The target, a bacterial response regulator: MSDIRVVVAEDEAIIRMDLVEVLREEGYDVVAHTGRGDDAVALVMEHRPDLALLDVKMPGMTGIEAAREVTSSADTAVVILTAFSQRELIHEASDAGAMAYLVKPYQREDLVPAVELAIARRREAAALRSELDAAEQRFEERKTIDRAKGKLIDEHSLSEGDAFTFLQRSAMSSRRRMIDVAHEVLAGDATP

The starting design, a 64-residue minibinder: PKHGDDMTEEEREALFQELAELVDKVENDPESEEKALKAFREAFENYPEAASQHRKLVRRLRSI

Predicted complex (target, then binder):
Amino acid sequence: MSDIRVVVAEDEAIIRMDLVEVLREEGYDVVAHTGRGDDAVALVMEHRPDLALLDVKMPGMTGIEAAREVTSSADTAVVILTAFSQRELIHEASDAGAMAYLVKPYQREDLVPAVELAIARRREAAALRSELDAAEQRFEERKTIDRAKGKLIDEHSLSEGDAFTFLQRSAMSSRRRMIDVAHEVLAGDATP
Amino acid sequence: PKHGDDMTEEEREALFQELAELVDKVENDPESEEKALKAFREAFENYPEAASQHRKLVRRLRSI
């Protein structure tokens, strides 16, 4: 059984109950549901679900406002539920971070693909964020190592190769990363 | 119609085309690498779905 955890926010109780029932039949874990947009945000922050289904019009806060808050504050995919008369708001929903949408009335066969698309898009964005973080970290570490080499060259008359070898050997002998040795060199705590 | 403090669709595509060109030139130029990373981070923060469609550019930066 999938462990995908879901929060449902829909102001019409009959539609909400049907949606919760359909989601549970499809194997999703509906951890909370509400008729209010402000409650939806609070429930997402409390439960940290994988997905929030948010109706556009709700008391307290619109689904678009809630989506913006959810996507900025949590790793939660958002599907926006919209009426046919409101479908022009899809651009605003996308700008708020919604990853998929459903136009009411929708069928069971529309629901699962929208949920899966939203989750897949959240995973892609999370993967990209991780890859960017790694690339930025690698770049900053190279910059720091280059600065440490520069200090060794300038202050201790090492060649570039000898400066690199010092950092490399120091890291190996102390079983630390070259970045850690580079920081010590820059702080004046390690010298050849 | 969408109100714009954001770039148009054409401007977003031009942005990612420029990012691709920056990444192609990064290989031995730390200033170009820094520019590419900063530009991609900014593009990701503003247009995460569009940036995800160009995810391979980040992988190239990681491999350098």

The site lay along a helical stretch of the target, where hydrophobic Leu128, Leu132, Ala135 and Phe139 ran between charged residues. The binder's second helix covered this strip with Leu37, Phe40 and Phe44, while its third helix met the target's acidic Glu124 and Glu131.

Every structure and binding effect described here was predicted by computer, not measured. Each mutant was compared with the parent sequence, meaning the best design up to that point.

## Mutant 1: His54

The first swap put leucine in place of His54, a third-helix residue with no lasting target contact. It was predicted to be severely damaging, and no reliable complex emerged. The contacts did not explain why.

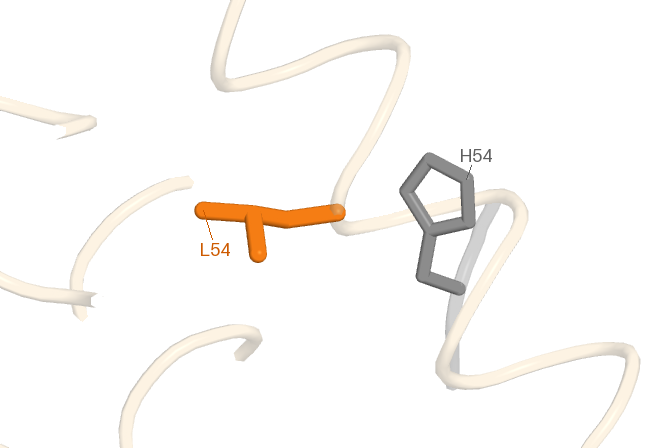
Leucine (orange) in place of binder His54 (gray), with target residues, blue in other close-ups, too distant to appear. These views use one predicted model apiece and draw its polar contacts as dashes; the discussion ignores those that don't recur across predictions.

## Mutant 2: Glu33

Phenylalanine went in place of second-helix Glu33, which lay against target Phe139 and formed a salt bridge with target Arg142. The prediction was strongly damaging, leaving the binder's placement uncertain. Losing the charge pair may have cost more than a ring could repay.

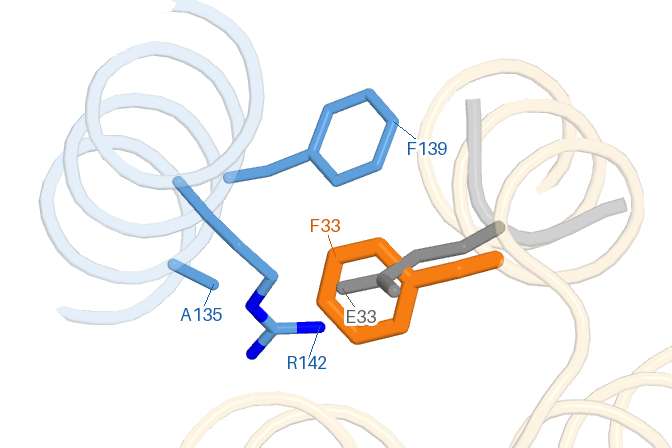
Phenylalanine in place of binder Glu33, with target Ala135, Phe139 and Arg142.

## Mutant 3: Glu34

This mutant had tyrosine in place of neighboring Glu34, which also leaned on target Phe139. It too was predicted to be very damaging. Without a trustworthy bound structure, the cause remained unclear.

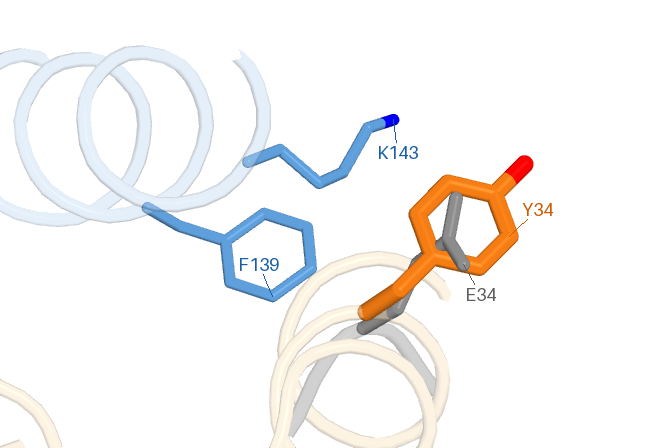
Tyrosine in place of binder Glu34, near target Phe139 and Lys143.

## Mutant 4: Phe40 and Arg62

Leucine went in place of second-helix Phe40, which covered target Leu128 and Leu132, and valine in place of third-helix Arg62, which rested on target Glu131. Together they were predicted to be highly advantageous, and both entered the parent sequence.

Leu40 only grazed target Leu132, while Val62 settled against target Ala135 and Arg138. Binder Ala51 also gained contact with target Glu124 and Ala125. Smaller side chains may have let the helices seat better, though neither swap could be credited alone.

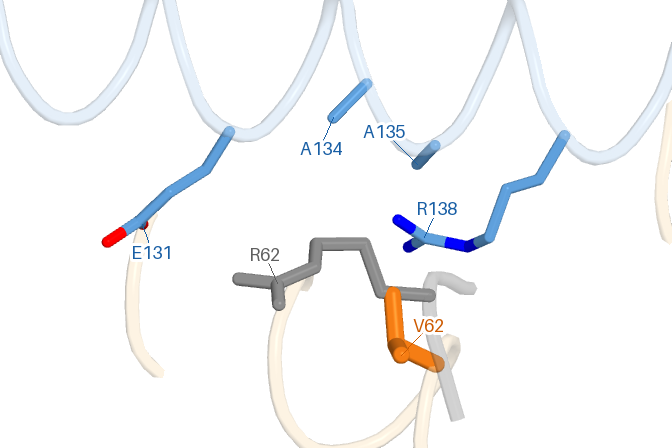
Valine in place of binder Arg62, with target Glu131, Ala134, Ala135 and Arg138.

## Mutant 5: Arg55

Glycine was put in place of third-helix Arg55, which bridged target Glu124 and Glu131 and lay across target Ala127 and Leu128. The swap was predicted to be damaging. Gly55 merely brushed target Leu128, and binder Asp5 lost its hydrogen bond to target His91. Removing the side chain probably sacrificed both charge pairing and packing.

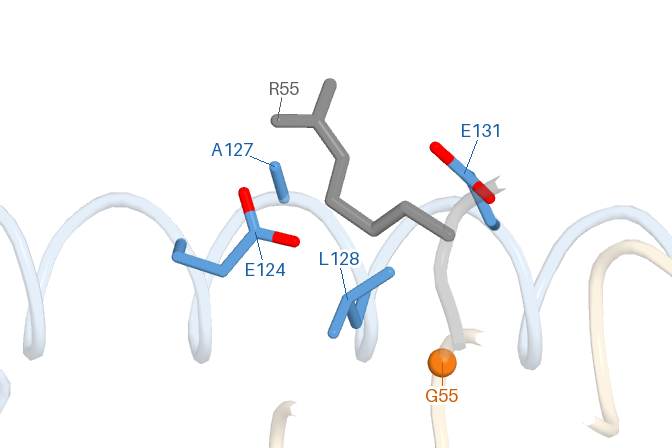
Glycine in place of binder Arg55, facing target Glu124, Ala127, Leu128 and Glu131.

## Mutant 6: Glu34 and Arg41

The second helix received aspartate in place of Glu34 and glutamate in place of Arg41. Glu34 had touched target Phe139, while Arg41 had lain on target Leu132 and paired with target Asp133 and Glu136. The predicted effect was heavily damaging, with no dependable binding arrangement. Repulsion between Glu41 and those two acids was plausible, but its share could not be separated.

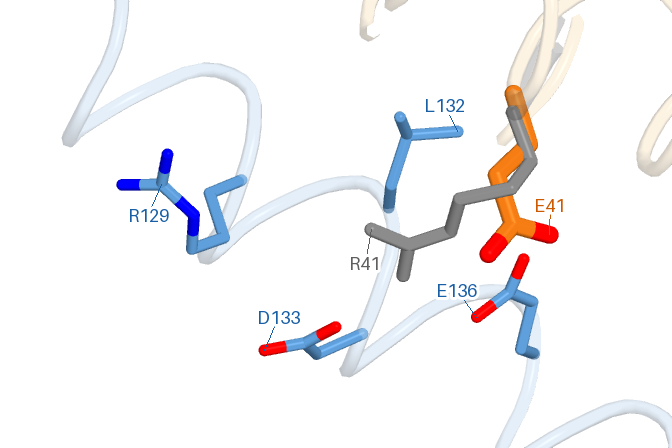
Glutamate in place of binder Arg41, with target Arg129, Leu132, Asp133 and Glu136.

## Mutant 7: Arg55

Here tryptophan stood in place of Arg55, the partner of target Glu124 and Glu131. This was predicted to be severely damaging. The ring met target Leu128 but could form neither salt bridge, and new contacts elsewhere, including binder Glu34 with target Lys143, apparently did not compensate.

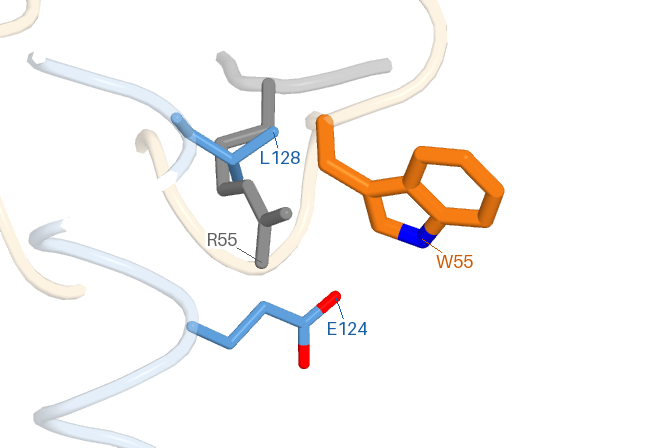
Tryptophan in place of binder Arg55, beside target Glu124 and Leu128.

## Mutant 8: Pro48

Valine went in place of Pro48, which sat in the loop before the third helix and skimmed target Ala125. The swap was predicted to be very damaging, and the binder found no convincing position. Proline restricts the backbone, so it may have helped hold the helices in alignment.

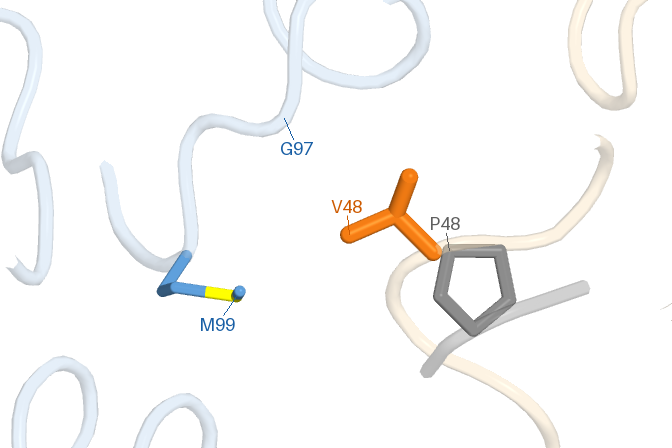
Valine in place of binder Pro48, near target Gly97 and Met99.

## Mutant 9: Glu34

Isoleucine was tried in place of Glu34, which touched target Phe139 and sat near the like-charged target Glu140. Despite removing that possible repulsion, it was predicted to be strongly damaging and gave no reliable complex. With tyrosine also disfavored, the position perhaps needed a flexible, polar, helix-friendly residue.

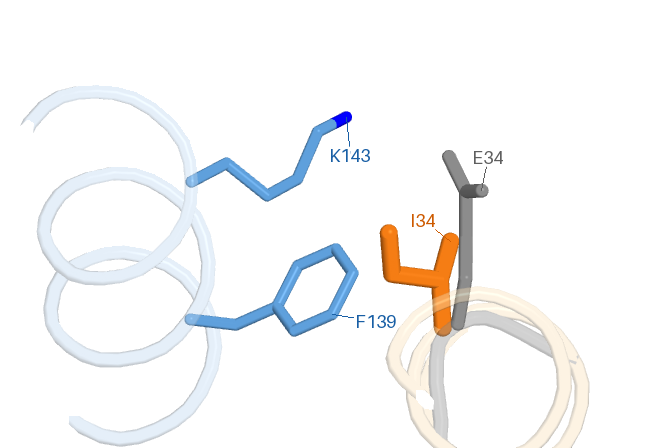
Isoleucine in place of binder Glu34, with target Phe139 and Lys143.

## Mutant 10: Val62

This swap put methionine in place of Val62, which contacted target Ala135 and Arg138. It was predicted to be advantageous and was carried forward.

Met62 kept both contacts, and it and binder Leu61 gained backbone hydrogen bonds to target Arg138. Binder Val58 also regained contact with target Leu128. Methionine suits a helix better than beta-branched valine does, which may have helped position this end of the binder.

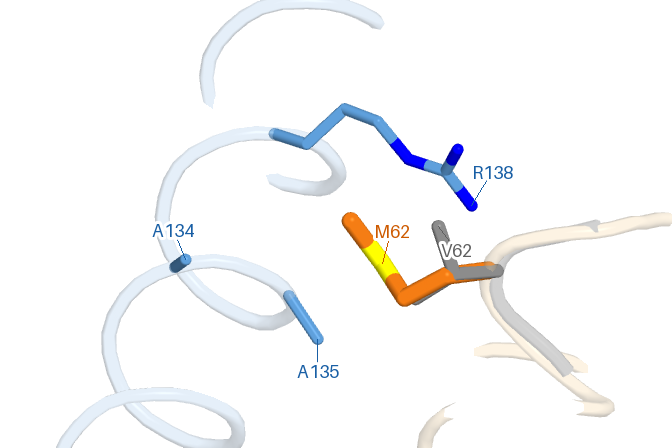
Methionine in place of binder Val62, beside target Ala134, Ala135 and Arg138.

## Mutant 11: Gly4

In the binder's N-terminal loop, tryptophan went in place of Gly4, which had no persistent target contact. Predicted to be advantageous, this mutant became the parent sequence.

Trp4 only brushed target Arg121, but binder His3 gained a hydrogen bond to target Asp95, and binder Asp6 a salt bridge to target Arg87. The benefit may have been indirect, with the loss of flexible glycine steadying the loop.

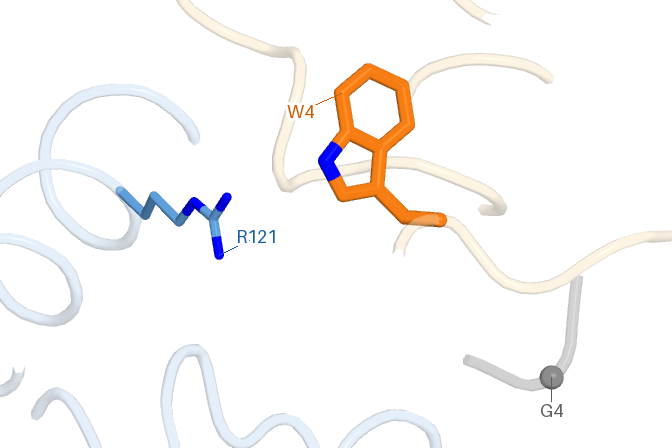
Tryptophan in place of binder Gly4, near target Arg121.

## Mutant 12: Ala51

Leucine was put in place of third-helix Ala51, which sat against target Glu124, Ala125 and Leu128. The predicted result was severely damaging. Of these partners only Leu128 remained, and binder Asp6 and Glu33 lost salt bridges to target Arg87 and Arg138, respectively. The extra bulk probably pushed the binder out of position.

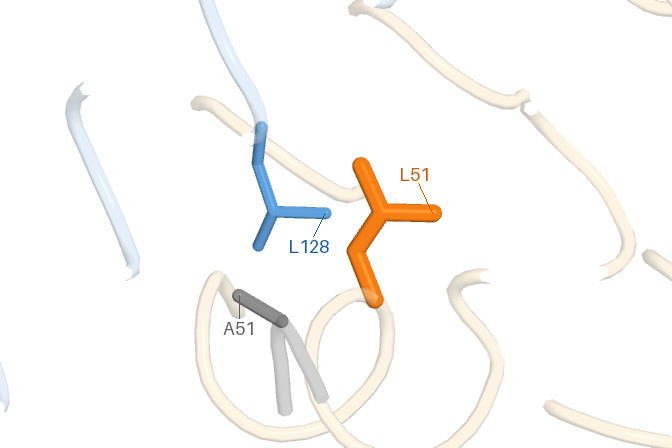
Leucine in place of binder Ala51, with target Leu128.

## Mutant 13: Glu34 and Ala51

This mutant combined isoleucine in place of Glu34, beside target Phe139, with methionine in place of Ala51, beside target Glu124, Ala125 and Leu128. The pair was predicted to be highly damaging. Ile34 kept its contact, but Met51 scarcely reached target Leu128. Either swap could have contributed, since Ile34 alone and a larger residue at position 51 had each fared badly.

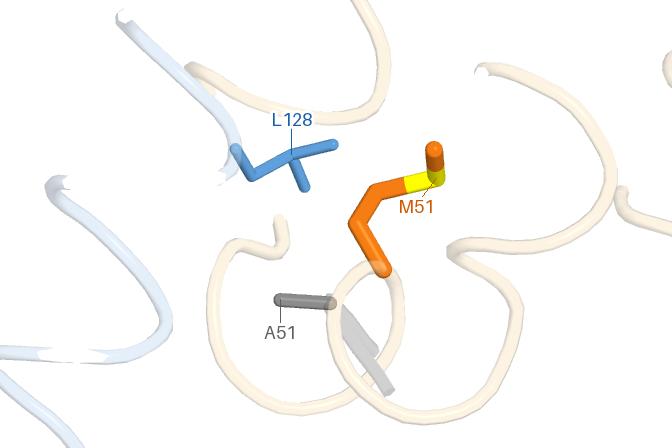
Methionine in place of binder Ala51, near target Leu128.

## Mutant 14: Glu33

Tyrosine went in place of Glu33, which by now paired with target Arg138 and Arg142 while touching target Phe139. The swap was predicted to be damaging. Tyr33 retained only the Phe139 contact, and binder Leu61 lost its hydrogen bond to target Arg138. As with phenylalanine, a ring seemed a poor substitute for negative charge.

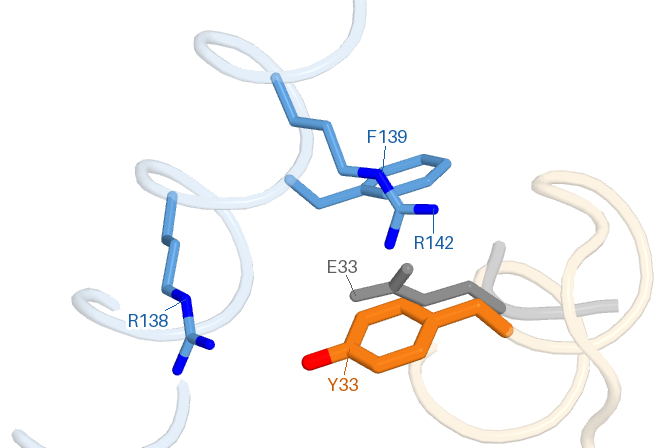
Tyrosine in place of binder Glu33, facing target Arg138, Phe139 and Arg142.

## Mutant 15: Glu49 and Arg55

Tryptophans stood in place of both Glu49 and Arg55. Loop residue Glu49 had hydrogen-bonded to target Ser94 and touched target Arg121, while Arg55 had bridged target Glu124 and Glu131. The combination was predicted to be very damaging. Trp49 lay against target Met99 and Trp55 against target Leu128, with those polar bonds gone. Trp55 had been costly alone, so the role of Trp49 stayed uncertain.

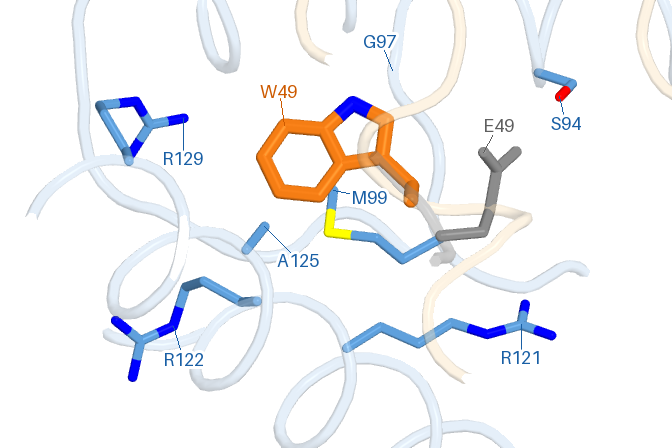
Tryptophan in place of binder Glu49, among target residues including Ser94, Met99 and Arg121.

## Mutant 16: Arg55

Phenylalanine was tried in place of Arg55, which crossed target Ala127 and Leu128 between its two salt bridges. The prediction was strongly damaging. The ring contacted target Ala127, Leu128 and Glu131, suggesting that even broad packing could not replace the positive charge, which glycine and tryptophan also lacked.

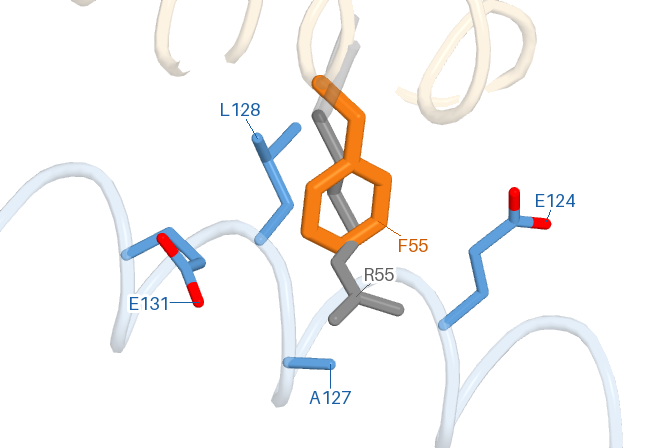
Phenylalanine in place of binder Arg55, with target Glu124, Ala127, Leu128 and Glu131.

## What the predictions favored

The best design was mutant 11, carrying Trp4, Leu40 and Met62: PKHWDDMTEEEREALFQELAELVDKVENDPESEEKALKALREAFENYPEAASQHRKLVRRLMSI

Together its swaps were predicted to be highly advantageous over the start, and its interface was modelled with confidence.

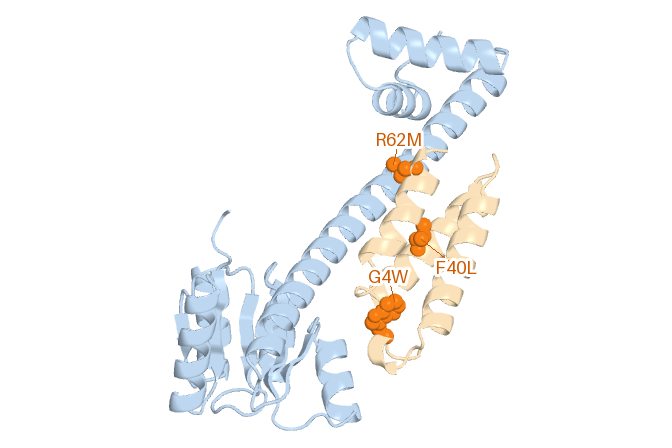
The final complex, with the target pale blue, the binder pale orange and side chains differing from the start as orange spheres.

The predictions favored hydrophobic cover for the target's strip from Leu128 to Phe139, supplied by binder Leu37, Phe44 and Val58, although these were never varied. Around it they favored complementary charges: binder Glu33 facing target Arg138 and Arg142, and binder Arg55 facing target Glu124 and Glu131. Binder Arg41 likewise matched target Asp133 and Glu136, but was changed only alongside another swap.

Elsewhere on the binder, they favored a small side chain at position 51, methionine at 62 and tryptophan at 4, with Glu34, Pro48 and His54 retained. They disfavored trading salt bridges for aromatic rings, crowding position 51, and treating residues with little target contact as safe to replace.